Client: My target is small, acid-soluble spore protein H from Bacillales, and my binder is an antibody Fv. How does the starting design sit on it?

Target: MNTQRAKEIAESPRMIHVTYNGMPIFIQHVDEEQDMARIYPLDNPEHEQEVPVRQLKEENKEHF

Starting design: VH: QVQLVQSGAEVKKPGASVKVSCKASGYTLTDFVMHWVRQAPGQGLEWMGYIIEIYDFIKYNEKFKGKATMTSDTSASTAYMELSSLRSDDTAVYYCARQRNLRTGLDYWGQGTTVTVSS VL: DIVMTQSPSTLSASVGDRVTITCKASQSVSNYLAWYQQKPGKAPKLLISDASSLASGVPSRFSGSGSGTEFTLTISSLQPDDFATYFCQQYRELPFTFGQGTKLEIK

This is the structural model for those sequences.
């Protein structure tokens, strides 16, 4: 995804489904100057990492 | 107005089960994280687990695996927690609580459901 | 599990006092720290998220500070409505854990 969208997701008042290499993650912070995001896996939050924003994928909401 | 309304108090015998409901209004249940938290009489707060509906993701505190089962009915905007094989030390107030996202604390709480387990 | 330890366990104070409650984590929780207020027979109420961010509708006399392993909740001028029990909570690492609580009593 692009950096503007990643920042919108990180600031969203609701949960938005994002993956990193197919793994569900939470976007903690977006560095707009470096196009990097600090993320953590939902099932293992202590494993934070910084990744390029372009490697994040927004997934479709499948509930309803 | 965001509101979480829980089912009424329950008195149960050891070995029974109980299912507590938490009806959400003022927001879309599936857009947020739902937690369950307990408070034994005169005790502090203890996190039981959460559901993140958009991921079909459920996480339990290991202490409550096999004791608690959390579910939801998104069409009824209602979350549920079932406690099985009740013992006297399961006596507590049980809360549902909403989390907006994983950056914030629990911003809205149900009024609590007292479950009393006695012979 | 990350143990959250609050001090003091009980605090006696008068209206108008400045009070400070501390919360210590057994390992770093970064800024993933919330504070709650609870009155008898009521659900907890969120005061602070992200160690220092005041929740909506919370009076500005409440403030939070700290990061990593040590955090403080400060009430700058105690009001009658502030006599309650206060809990910290970490949400950095599963299972999420609460401090044991600090009861703030009228002197």

Consultant: Every structure and outcome here is a computed prediction, not a laboratory measurement. Numbering runs sequentially along each chain; binder residues carry VH or VL, and unprefixed residues are the target's.

VH D31, VH I54 and VH Y55 lie along the loop from R14 to H17. VH N101, VH L102 and VH R103 gather around F26 on a strand. VL Y32 meets Q28 and Y40, VL R92 pairs with E48, VL E93 sits near E46, and VL L94 rests on P45.

Client: Is VH I54->L worth synthesizing for tighter binding?

Consultant: No, it is predicted to bind worse. Isoleucine lies against M15, I16 and H17, whereas the leucine variant has no reliable placement. Moving the side chain's branch point may spoil the fit in this pose.

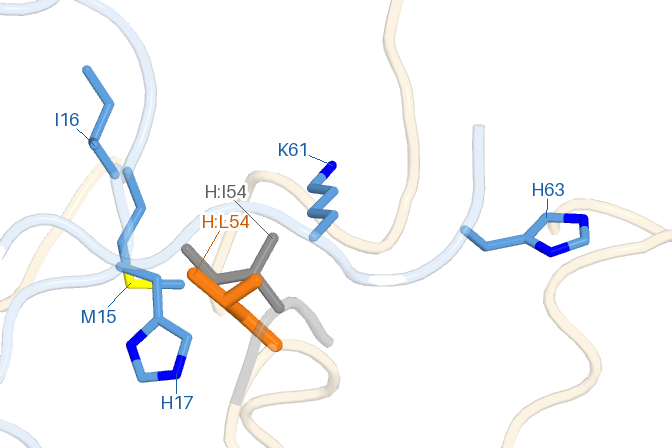
VH I54->L near M15, I16 and H17, with the old side chain gray, the new one orange and target residues blue. Throughout, dashed lines are the polar contacts of just the one model drawn; some don't hold up in repeat predictions, and the text doesn't count them.

Client: True or false: VH I54->L + VL E93->K weakens binding.

Consultant: True, in the prediction. Lysine removes a like-charge pairing with E46, but the isoleucine on the M15 loop is again replaced, and no dependable pose emerges. The lysine's own effect cannot be read from this trial.

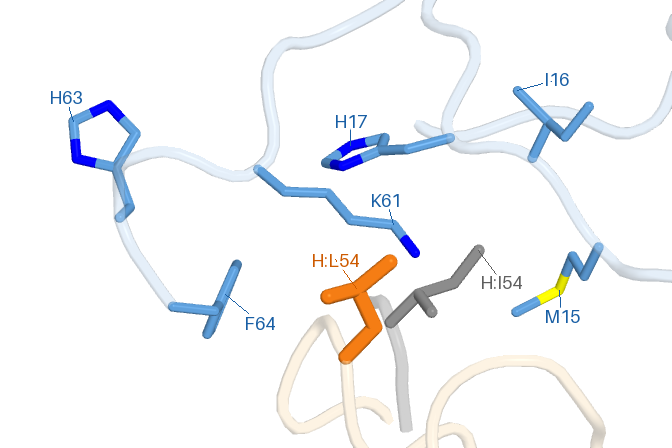
VH I54->L beside target M15, I16 and H17.

Client: How would you describe the impact of VH Y55->H + VH L102->K?

Consultant: Negative, most likely, and the modelled complex is uncertain. The tyrosine hydrogen-bonds to the backbone of I16, V18 and I25, while the leucine touches F26 and Y40. Either the shorter ring or a charge against those aromatics could be responsible.

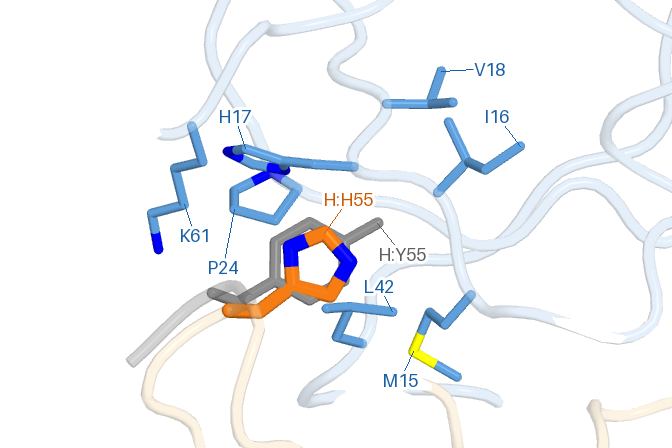
VH Y55->H among target M15, H17, P24 and L42.

Client: Is VH D56->G + VH R103->L worth making?

Consultant: No, expect worse binding. The aspartate has no lasting contact, but the arginine hydrogen-bonds to the backbone of A10, I27 and Q28. Leucine's side chain cannot do that, which may explain why the variant finds no clear pose, though glycine could also loosen its loop.

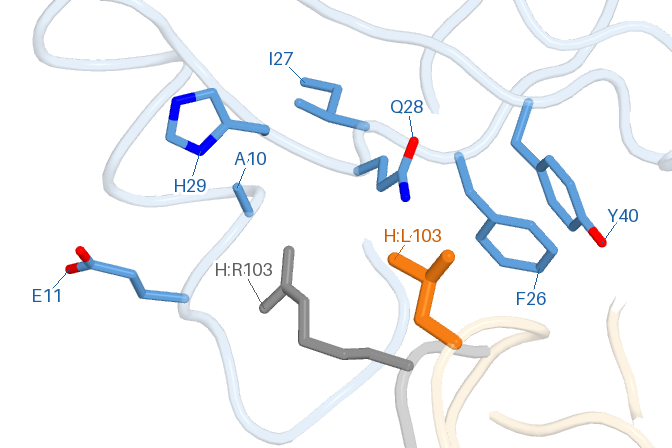
VH R103->L with target A10, F26, I27 and Q28.

Client: True or false: VL Y32->F makes a weaker binder.

Consultant: True, as modelled. Tyrosine leans on Q28 and Y40 and hydrogen-bonds to Q28. Phenylalanine lacks only the hydroxyl, yet the placement becomes unreliable, suggesting that this polar group matters.

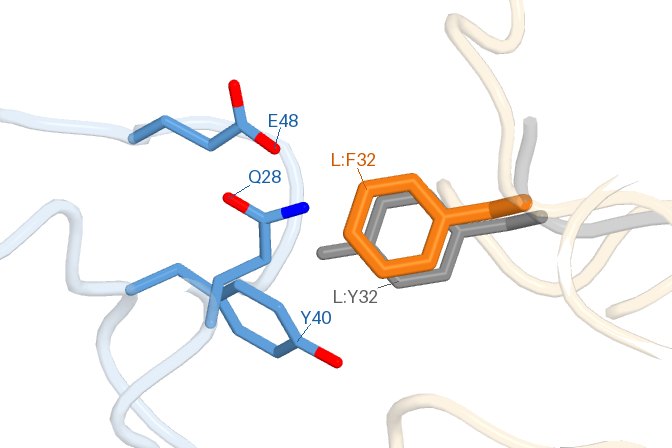
VL Y32->F near target Q28, Y40 and E48.

Client: What is the impact of VH E53->P + VL E93->K?

Consultant: Strongly positive, by prediction, and both substitutions enter the parent sequence. Lysine now lies against E46, where glutamate put two negative charges together. VH position 53 makes no steady contact either way, so proline may act by shaping its loop.

The pose also shifts. VH Y50 and VH R100 gain hydrogen bonds to the backbone of L42 and S12, respectively, and VH I52 reaches F26, while VH F32 leaves P13. Neither substitution can take sole credit.

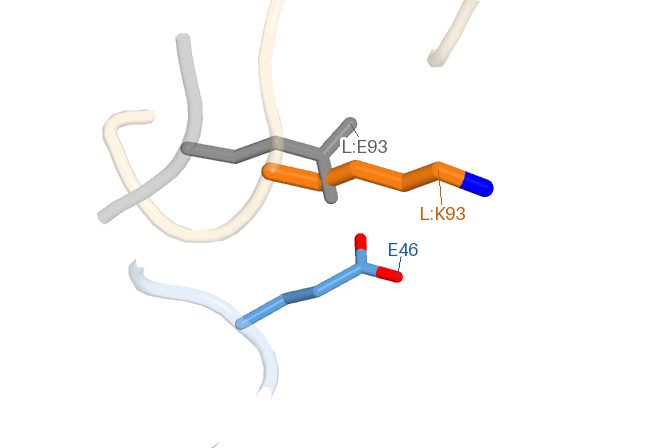
VL E93->K beside target E46.

Client: Would VH R103->W be worth synthesizing?

Consultant: No, predicted binding is far worse. In the shifted pose, arginine lies across Q28, Y40 and P45, bonds to the P45 backbone and forms a salt bridge with E48. The tryptophan variant cannot be placed with confidence, plausibly because a bulky neutral ring cannot replace that network.

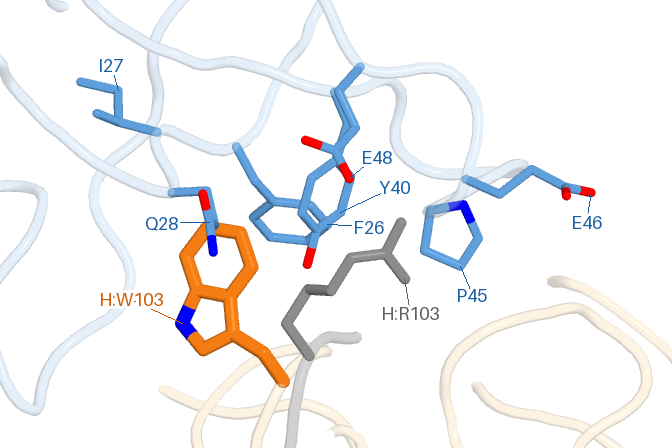
VH R103->W among target Q28, Y40, P45 and E48.

Client: True or false: VH N101->M weakens binding.

Consultant: True, it is computed to be weaker. Methionine keeps asparagine's contact with F26, adds M15 and bonds to Y40 through its own backbone. However, VH I52 loses M15 and VH F57 loses L42, so the local gains may come at other residues' expense.

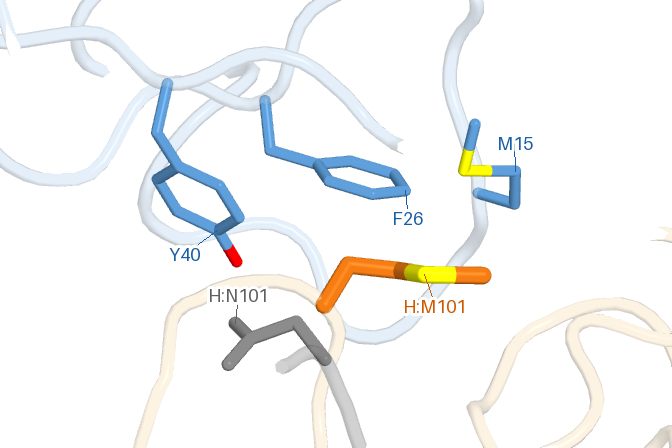
VH N101->M with target M15, F26 and Y40.

Client: How does VH I54->L affect the current parent sequence?

Consultant: Positively, the prediction says, so it is carried forward. Both side chains touch M15, and VH Y55 gains contact there too, though that explains little. The same substitution hurts the starting design, so its value probably depends on the shifted pose.

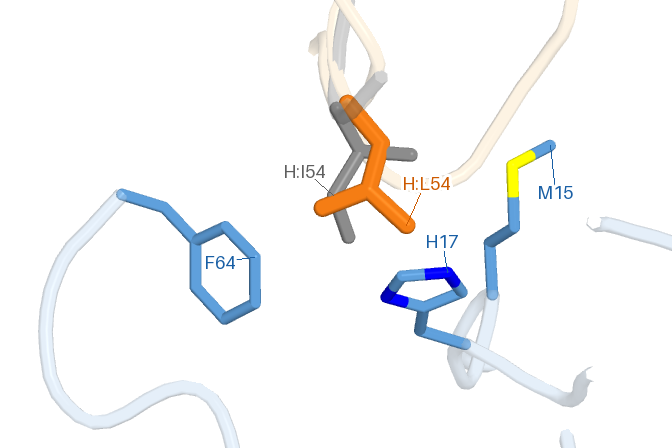
VH I54->L near target M15, H17 and F64.

Client: Is VH D31->E worth making for tighter binding?

Consultant: No, it is expected to bind worse. Glutamate adds a salt bridge with R14, but aspartate's side-chain hydrogen bond to the M15 backbone gives way to one between backbones. The shorter side chain may suit this loop better.

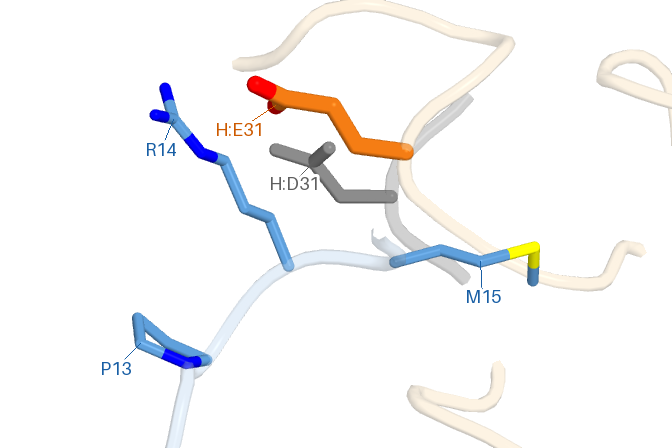
VH D31->E alongside target P13, R14 and M15.

Client: True or false: VH R103->F makes a weaker binder.

Consultant: True, as predicted. Phenylalanine spreads over F26, I27, Q28 and Y40, but gives up the E48 salt bridge and the hydrogen bonds to Q28 and P45. Aromatic packing apparently does not repay those polar losses.

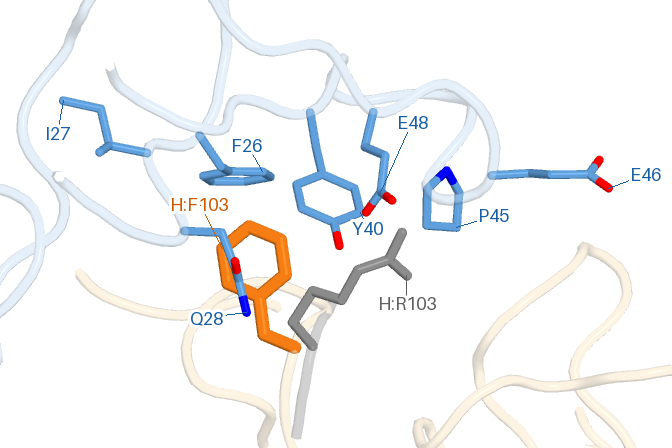
VH R103->F with target F26, Q28, Y40 and E48.

Client: How would you describe the impact of VH L102->R?

Consultant: Negative, in the model. Leucine covers F26, Y40, L42 and P45. Arginine leaves F26 and L42 and pairs with E48, while VH R103 loses its Y40 contact and P45 hydrogen bond. The adjacent arginines may compete for one site.

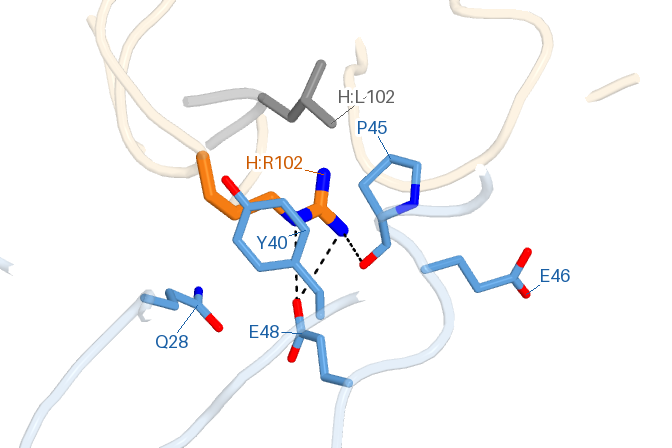
VH L102->R near target Q28, Y40, P45 and E48, with the old binder laid onto the new pose.

Client: Is VH F57->Y worth synthesizing?

Consultant: Probably not; predicted binding looks unchanged, so phenylalanine stays. Both rings rest against L42 and D43, and the added hydroxyl gains no hydrogen bond to the target.

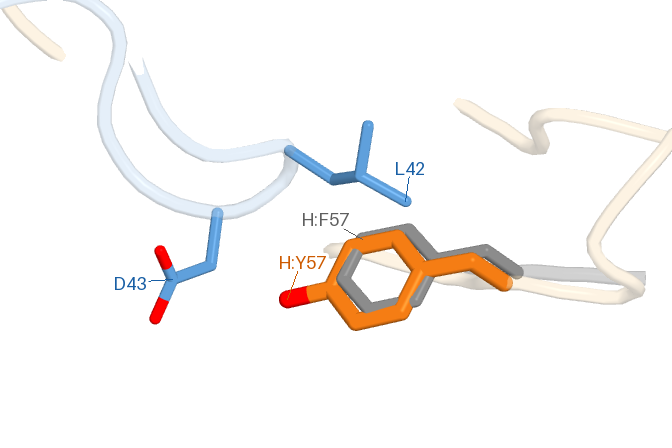
VH F57->Y beside target L42 and D43.

Client: True or false: VL L94->N weakens binding.

Consultant: True, and the predicted loss is large. Leucine sits on P45, whereas asparagine holds no steady contact. VH Y50 and VH L102 also lose their contacts with L42, suggesting that this nonpolar side chain steadies the wider interface.

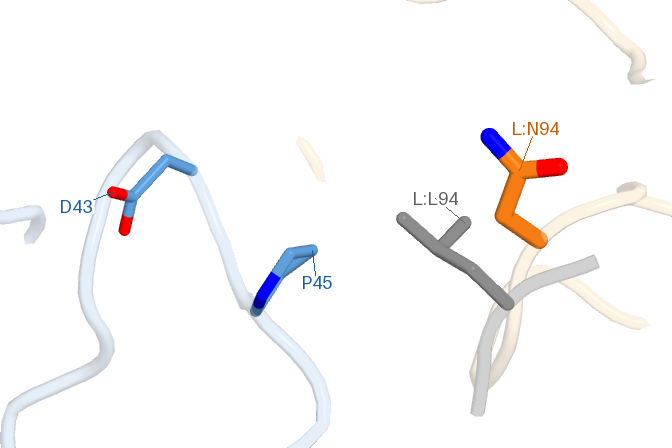
VL L94->N near target D43 and P45.

Client: What impact does VH K59->R have?

Consultant: A strongly negative one, as computed. Both residues only graze D43. Elsewhere, VH D31 bonds to M15 through its backbone instead of its side chain, but the contacts do not explain so large a drop.

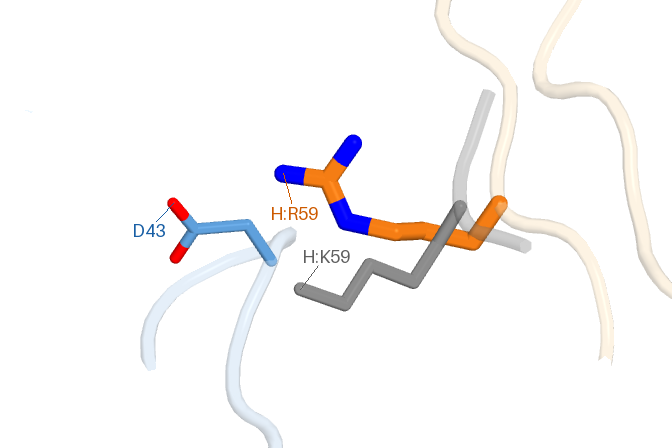
VH K59->R beside target D43.

Client: Is VH N101->K worth making?

Consultant: Yes, it is predicted to bind better and joins the parent sequence. Here asparagine only brushes F26 and Y40. Lysine lies against F26, bonds to Y40 through its own backbone and hydrogen-bonds to the I9 backbone. Methionine makes similar F26 and Y40 contacts without benefit in an earlier parent sequence, so the charged tip may be the difference.

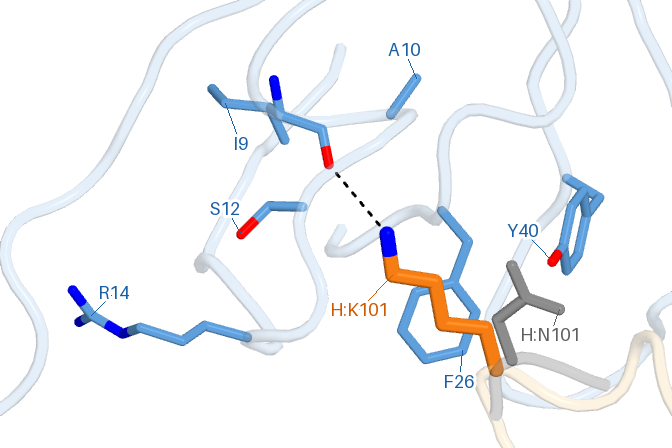
VH N101->K among target I9, F26 and Y40.

Client: True or false: VH Q99->S makes a weaker binder.

Consultant: False; modelled binding barely shifts, and glutamine stays. Neither residue touches the target consistently. VH D31 gains a salt bridge with R14 while VH K101 loses its bonds to I9 and Y40, so either the changes offset or those bonds are dispensable.

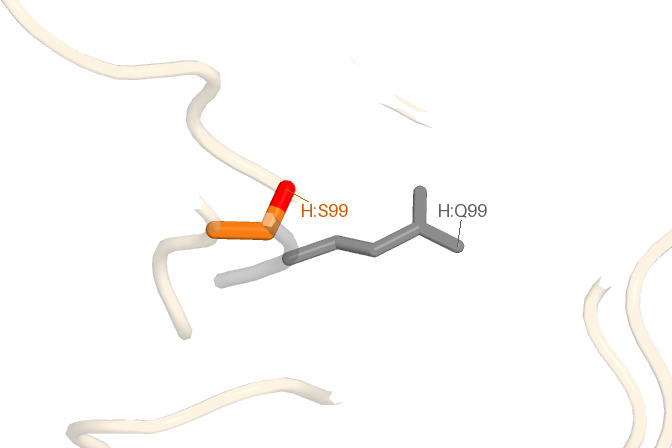
VH Q99->S, with no target residue close enough to draw.

Client: How would you describe the impact of VH D31->P?

Consultant: Strongly negative, by prediction. Aspartate lies against R14 and bonds to the M15 backbone, while the proline variant has no trustworthy pose. Proline removes the carboxylate and may also distort the loop.

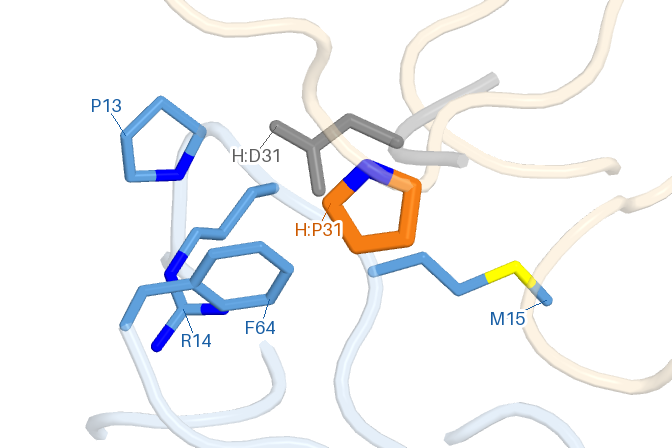
VH D31->P near target P13, R14 and M15.

Client: Which design ranks best overall?

Consultant: The one carrying VH E53->P + VH I54->L + VH N101->K + VL E93->K. Its predicted binding is far better than the start's, with a confidently modelled interface.

Its sequence is: VH: QVQLVQSGAEVKKPGASVKVSCKASGYTLTDFVMHWVRQAPGQGLEWMGYIIPLYDFIKYNEKFKGKATMTSDTSASTAYMELSSLRSDDTAVYYCARQRKLRTGLDYWGQGTTVTVSS VL: DIVMTQSPSTLSASVGDRVTITCKASQSVSNYLAWYQQKPGKAPKLLISDASSLASGVPSRFSGSGSGTEFTLTISSLQPDDFATYFCQQYRKLPFTFGQGTKLEIK

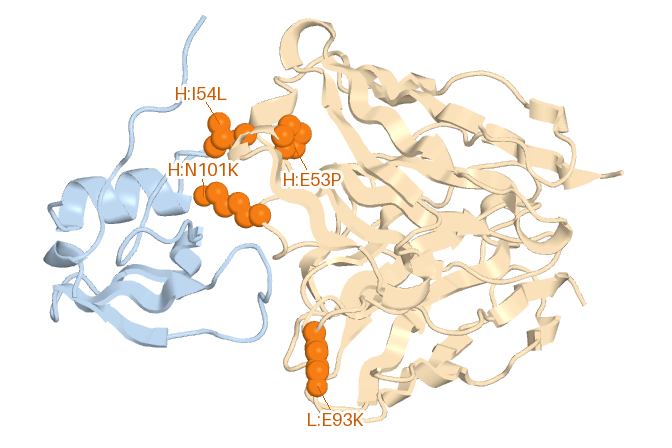
The final complex, with the target pale blue, the binder pale orange and side chains that differ from the start as orange spheres.

Client: What does this target want from a binder?

Consultant: The predictions favor nonpolar side chains over M15, F26, L42 and P45, supplied by VH I52, VH L54, VH L102 and VL L94. VH Y55 adds a ring against H17 and P24, and either phenylalanine or tyrosine serves at VH 57.

Around that surface they favor long, positive side chains: VH R103 at E48, VH K101 toward the I9 backbone, and VL K93 beside E46, the last in combination with VH P53. They also prefer the short VH D31 at the M15 backbone and the hydroxyl of VL Y32.

They disfavor aromatics at VH 103, arginine at VH 102 or VH 59, asparagine at VL 94, and glutamate or proline at VH 31. An added salt bridge does not ensure better predicted binding, and a substitution is best judged again whenever the pose changes.